Q: The target is a coil-containing protein: MEILSEEVLKRLELAEICKIRKALNKFIARLRREFRKYQCNKVDEKYYKKHLWYSTVVDQHINHKLRHSA

The starting binder is a nanobody: QVQLQESGGGLVQPGGSLRLSCAASGSTISGLLMGWYRQDPGKGRELVALINPEGFTMYAGSVKGRFTISRDNAKNTVYLEMSSLKPEDTAVYYCNAIRFSLTGDDEEFWGQGTQVTVSS

The two are predicted to dock like this:
């Protein structure tokens, strides 16, 4: 899944970021299933771990917009 | 330049409990993906547990329900609480930290390991 820069995330509207978060949640669930299947593949492990971290970044931007929405 | 130091390993009987600690220095862990891995002699390291910066956790199937990972960002420390220990849990346990970058190189840090032995 494409990982957007913080600059792009800052420019997105809340509704757009929420759509990305829902899609990311589905993508992480797929990666989790595949990671359990291929646990010895270090490339897939790091890729999964990066998306798990990326969800944190997306959540931080959602929370920021919720606090500052007019 | 994150330095990780594990502690809390030891010898325990089957069914026993241990709490591992991973103290970090050189930088805060607050933005890092933290994890515990374990390794038997002659084998590769296997993932035990992960915890992301927001506190979401993941566990290997073999330890789910028995082990709990947690983080205390104020103390710059990650914990692994292990219960219902089995001989199969015998391994060196390593703390891991990853600083991910959206556009650059990721940085990965490892501790020296702490031995856990579950002896019959």
């Amino acid at each position: 899944m494409e990982i957007l820069s913080e600059e792009v995330l800052k420019r997105l509207e809340l509704a757009e970021i929420c759509k990305i978060r829902k899609a990311l949640n589905k993508f992480i669930a797929r990666l989790r299933r595949e990671f359990r299947k291929y646990q010895c593949n270090k490339v897939d492990e790091k890729y999964y771990k990066k998306h798990l971290w990326y969800s944190t970044v997306v959540d931080q931007h959602i929370n920021h917009k919720l606090r500052h929405s007019a | 330049q994150v330095q990780l130091q594990e502690s809390g390993g030891g010898l325990v009987q089957p069914g026993g409990s241990l709490r591992l600690s991973c103290a970090a220095s050189g930088s805060t862990i607050s933005g890092l993906l933290m994890g515990w891995y374990r390794q038997d002699p002659g084998k590769g390291r296997e993932l035990v547990a992960l915890i992301n910066p927001e506190g979401f956790t993941m566990y290997a199937g073999s330890v789910k329900g028995r082990f709990t990972i947690s983080r205390d960002n104020a103390k710059n420390t990650v914990y692994l609480e292990m219960s219902s220990l089995k001989p199969e849990d015998t391994a060196v346990y390593y703390c891991n930290a990853i600083r991910f970058s959206l556009t650059g190189d990721d940085e990965e840090f490892w501790g020296q390991g702490t031995q856990v032995t579950v002896s019959s």

How does it sit?

A: All structures and binding outcomes here are computed, not measured. Numbering runs sequentially along each chain. The binder's CDR loops gather around the target's helical stretch from Y48 to T56, while its framework meets target F35 and E45.

Q: What does L50N/S101D/L102P do?

A: Binder L50 rests on target Y48 and K49, S101 makes a backbone hydrogen bond to target K50, and L102 touches target S5, E6, W53 and Y54. Computed binding drops sharply, with no reliable pose. Lost nonpolar contact or proline's rigidity may contribute.

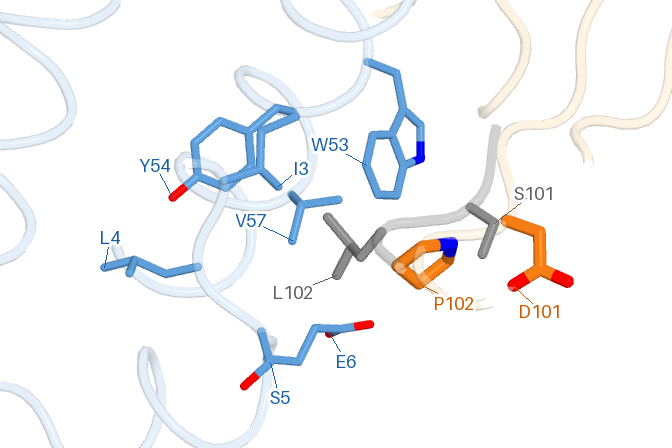
L102P and S101D near target E6, W53 and Y54, with old side chains gray, new ones orange and target residues blue. Throughout, dashed lines are the polar contacts of just the one model drawn; the text follows the consensus of the predictions, so the two can differ.

Q: And F100N/D106G?

A: F100 lies against target K49, K50 and W53, and D106 forms a salt bridge with that K50. The mutant comes out behind in the prediction. Its placement is uncertain, plausibly because both ring and charge disappear.

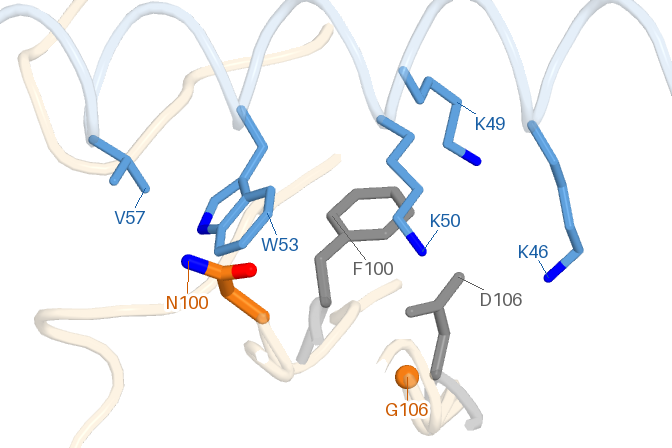
F100N and D106G overlaid on the earlier pose, beside target K49, K50 and W53.

Q: L33I/L50M/S101T?

A: L33 touches target K49, L50 target Y48 and K49, and S101 target K50. Predicted affinity is lower, and no clear pose emerges. These changes preserve chemical character, so shape may matter.

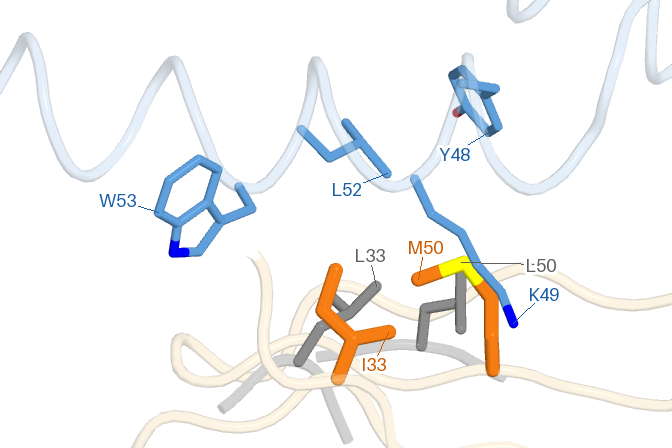
L50M and L33I near target Y48, K49 and L52.

Q: What about F100R?

A: It replaces the ring lying on target K49, K50 and W53, and is predicted to impair binding severely. The pose is unresolved, but a positive charge probably suits those lysines poorly.

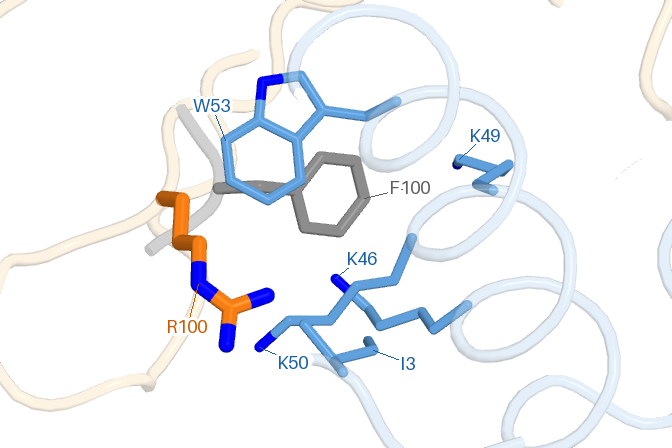
F100R overlaid on the earlier pose, beside target K49, K50 and W53.

Q: L102V/G104I/D106N?

A: L102 meets target S5, E6, W53 and Y54, while G104 grazes target K50, D106's salt-bridge partner. Computed binding falls steeply, without a dependable pose. Neutralizing the aspartate is one possible cause.

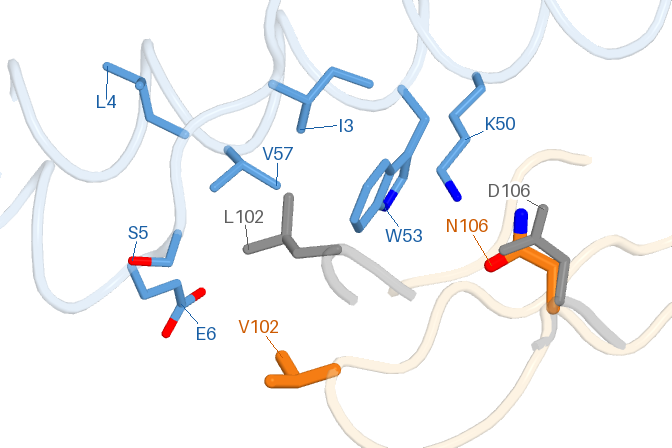
L102V and D106N overlaid on the earlier pose, near target E6, K50 and W53.

Q: L50I/N52Y/L102I?

A: The leucines contact target Y48, K49 and the patch around W53; binder N52 touches target L52 and hydrogen-bonds to T56. The combination is predicted to be deleterious. Placement is unclear, though tyrosine may be too bulky to replace asparagine.

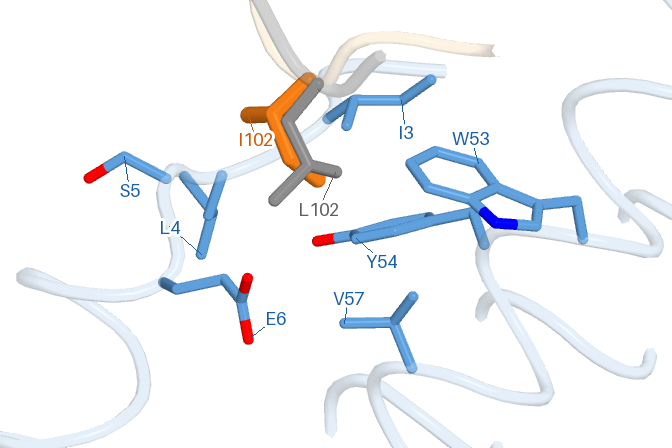
L102I near target E6, W53 and Y54.

Q: G104Q/E108W?

A: G104 only brushes target K50, and E108 target K49. The mutant comes out far behind in the prediction, with no settled pose. Such faint contacts do not explain the loss.

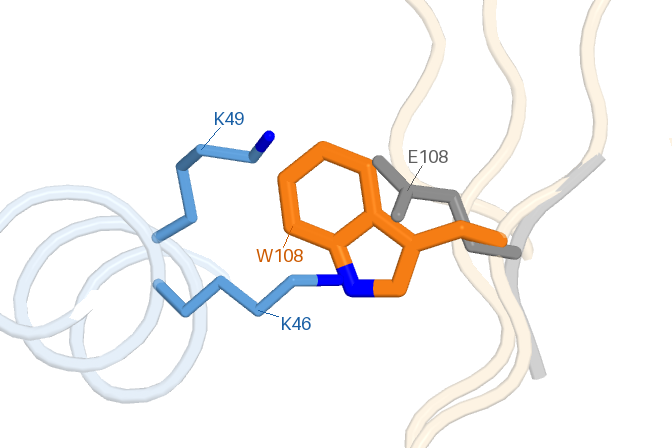
E108W overlaid on the earlier pose, near target K46 and K49.

Q: How does I98F fare?

A: I98 sits against target K49. Predicted affinity is much lower. No trustworthy pose results; perhaps the ring lacks room.

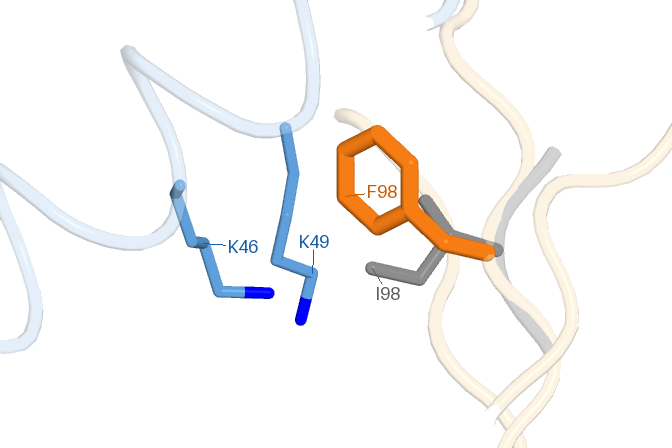
I98F overlaid on the earlier pose, near target K46 and K49.

Q: And E108W alone?

A: E108 just reaches target K49. Computed binding again goes down sharply, leaving the pose uncertain, so the loss does not require G104Q. A bulky ring probably suits this lysine-rich surface less than a carboxylate does.

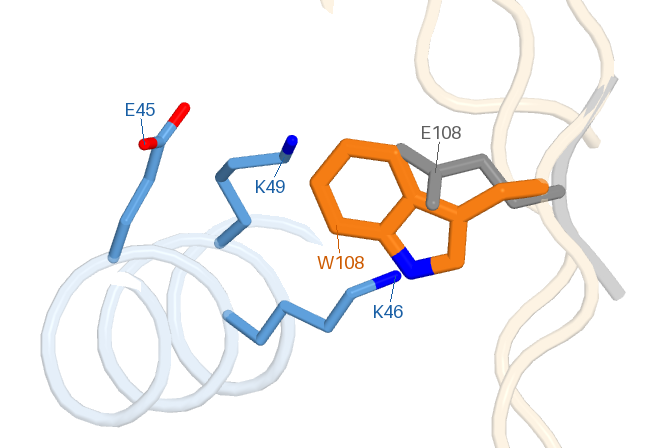
E108W overlaid on the earlier pose, beside target E45, K46 and K49.

Q: G31M/Y59Q?

A: G31 skims target W53, and Y59 target R36. The pair is predicted to improve binding greatly, and this mutant becomes the working design. M31 makes a backbone hydrogen bond to target W53 and lies against T56 and Q60, while Q59 makes one to target R36. Binder E54 now hydrogen-bonds to target T56 but presses against like-charged D59. Methionine plausibly extends the interface, though neither change is isolated.

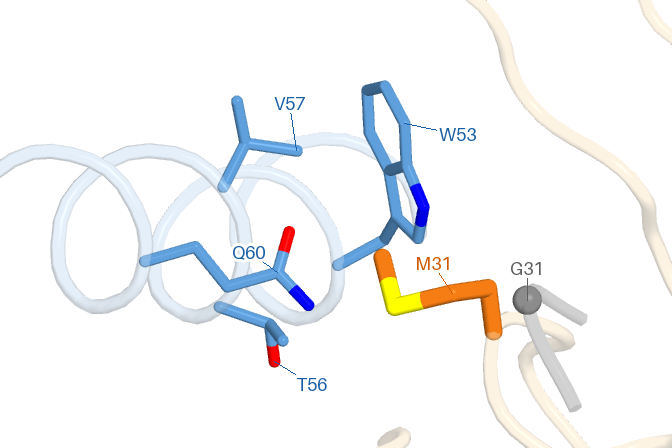
G31M near target W53, T56 and Q60.

Q: E54N/F56L/I98V?

A: E54 contacts target T56 and D59, F56 grazes target R21 and L52, and I98 now only brushes target K49. Computed binding goes up, and all three changes are kept. N54 hydrogen-bonds to target D59, L56 settles on target L52, and V98 stays marginal. Binder T57 gains a backbone hydrogen bond to target R32, while target K49 gains a hydrogen bond from N96 and a salt bridge from E108. Relieving the repulsion between acids likely contributes.

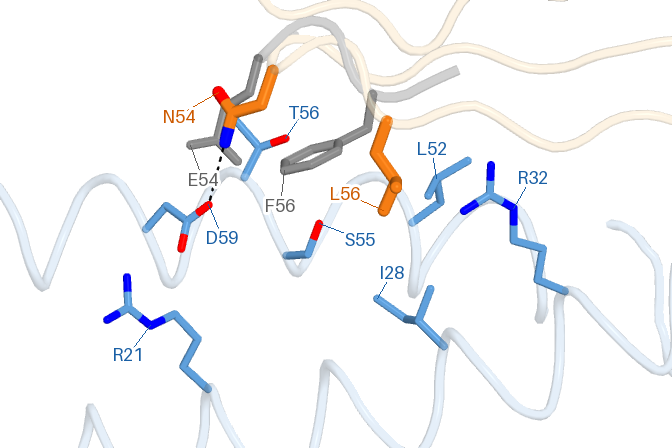
E54N and F56L near target L52, T56 and D59.

Q: N52V/M58V/F100D?

A: N52 hydrogen-bonds to target L52, S55 and T56; M58 touches target R32, F35 and L52; F100 covers target K46, K49, K50 and W53. The set is predicted to be strongly deleterious. No firm pose remains, perhaps because hydrogen bonds and packing go together.

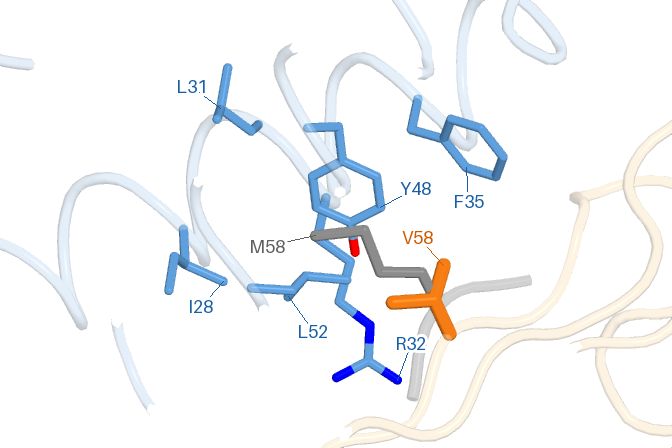
M58V near target R32, F35 and L52.

Q: What about L50I alone?

A: L50 now rests on target K49 and L52. Predicted affinity is higher, so the change joins the working design. I50 touches the same residues, so contacts do not explain the gain. The earlier loss with L50I may reflect its companion changes or the different background.

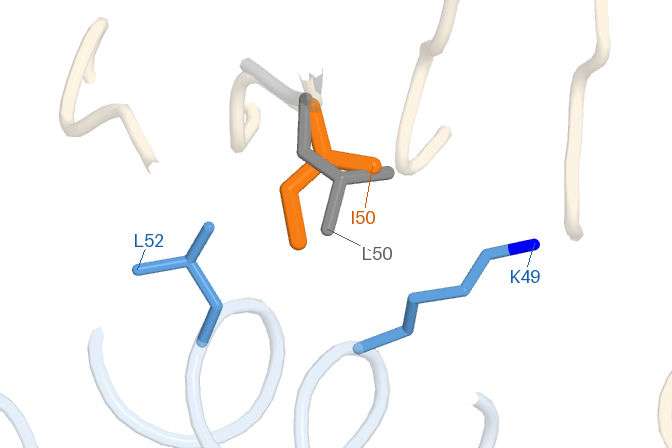
L50I beside target K49 and L52.

Q: P53V/F100L?

A: P53 leans on target T56, and F100 on target W53 and the three lysines. The mutant comes out far behind in the prediction and cannot be placed reliably. Proline's constraint, the flat aromatic face, or both may matter.

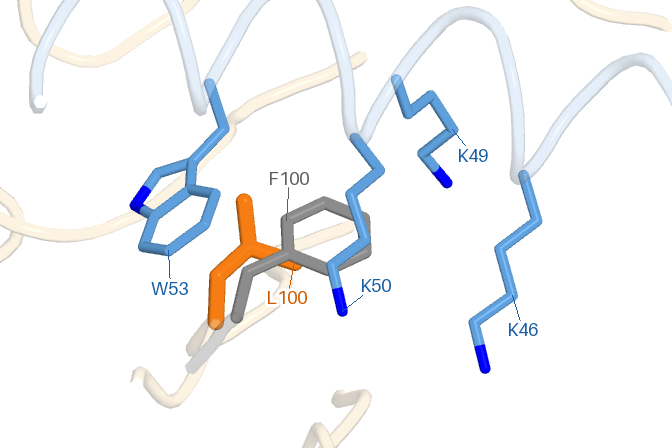
F100L overlaid on the earlier pose, among target K46, K49, K50 and W53.

Q: I50T/N52Q?

A: I50 contacts target K49 and L52, while N52 hydrogen-bonds to target T56 and the L52 backbone. Computed binding drops steeply. T50 scarcely reaches target K49, Q52 touches target L52 and W53 without those bonds, and binder M31 loses target T56 and Q60. Threonine may be too small and polar, and glutamine too long.

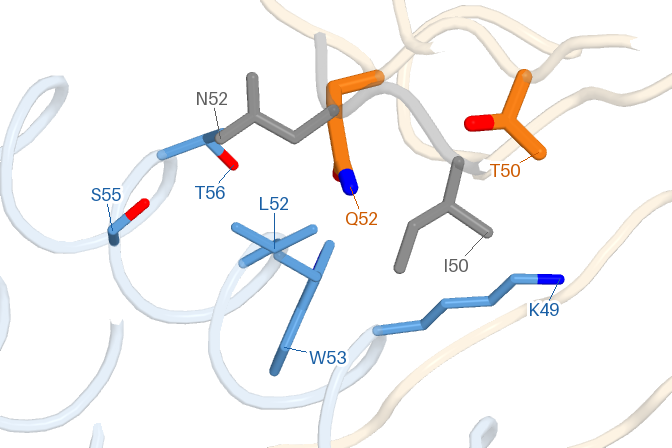
N52Q and I50T near target K49, L52 and T56.

Q: And N52D?

A: N52 bonds to target T56 and the L52 backbone. Predicted affinity is much lower. D52 merely touches target T56, and binder M31, L33 and I50 each lose contact with a target residue. Aspartate has asparagine's shape but its side chain cannot donate a hydrogen bond, which is likely the problem.

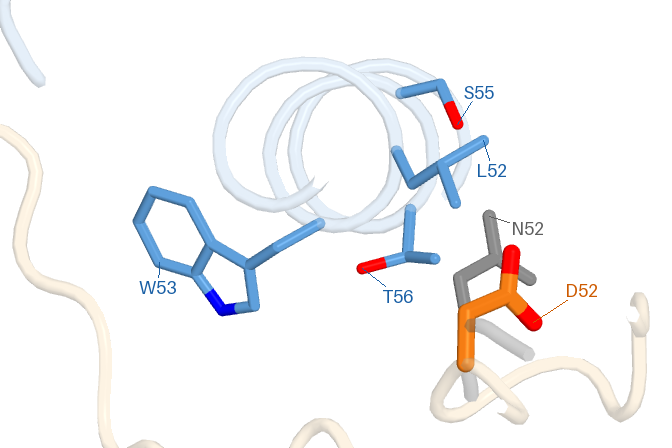
N52D near target L52, S55 and T56.

Q: N54L/Q59Y/N96T?

A: N54 hydrogen-bonds to target D59 and N96 to target K49, while Q59 now only skims target F35 and R36. The changes are predicted to impair binding. L54 lies against target T56 and D59 without the bond, Y59 stays peripheral, and T96 holds no steady contact. Packing shifts elsewhere, but apparently does not offset the lost hydrogen bonds.

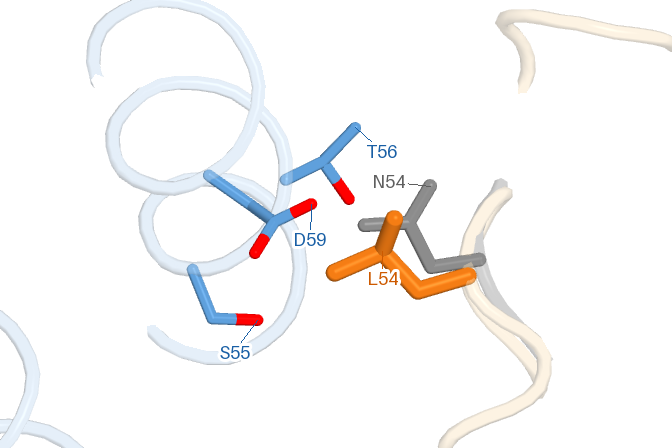
N54L near target S55, T56 and D59.

Q: L33W/N54Y/F100D?

A: L33 nestles against target K49, L52 and W53, N54 meets target T56 and D59, and F100 spans the target's lysines and W53. Computed binding goes far down, with no dependable pose. Crowding and loss of the phenyl ring are plausible causes.

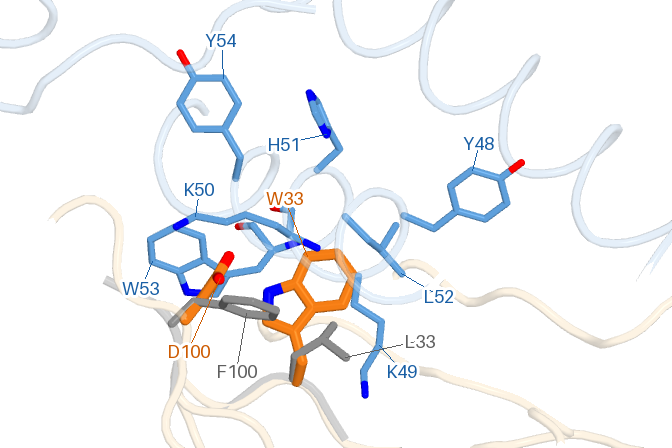
L33W and F100D overlaid on the earlier pose, near target K49, L52 and W53.

Q: L33Y/P53I/F100Y?

A: L33 and F100 share target K49 and W53, and P53 touches target T56. This is predicted to be highly deleterious, and placement is uncertain. The site may lack room for tyrosines, but no single change can be blamed.

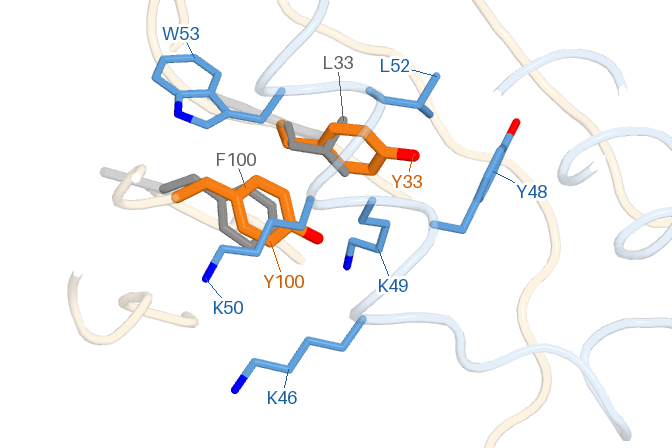
F100Y and L33Y near target K49, K50 and W53.

Q: Which design is best overall?

A: The one carrying G31M/L50I/E54N/F56L/Y59Q/I98V, which comes out far ahead of the start in the prediction, with a confidently modelled interface: QVQLQESGGGLVQPGGSLRLSCAASGSTISMLLMGWYRQDPGKGRELVAIINPNGLTMQAGSVKGRFTISRDNAKNTVYLEMSSLKPEDTAVYYCNAVRFSLTGDDEEFWGQGTQVTVSS

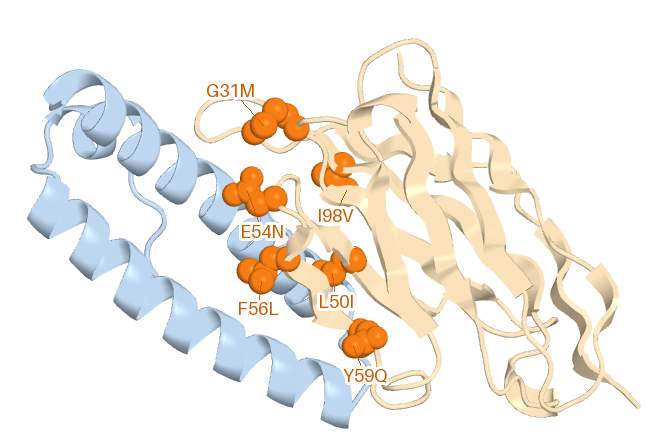
The whole final complex, target pale blue and binder pale orange, with side chains that differ from the start as orange spheres.

Q: What does this target want from a binder?

A: The predictions favor closely fitted nonpolar side chains around target K49, L52 and W53: binder L33, I50, L56 and the ring of F100. Binder M31 extends this surface to target Q60, L102 to target Y54, and M58 and L47 to target F35.

They also favor specific polar partners. Binder D106 and E108 pair with the target's lysines, Y37 and N96 hydrogen-bond to target K49, and neutral N54 meets target D59. Position 52 appears to need asparagine, bonding to target T56 and the L52 backbone.

The clearest things to avoid, each predicted to be deleterious alone, are arginine at binder position 100, aspartate at 52, phenylalanine at 98 and tryptophan at 108. Aromatics at 33 and replacements for P53 or L102 also look unfavorable, but that evidence comes only from combined changes.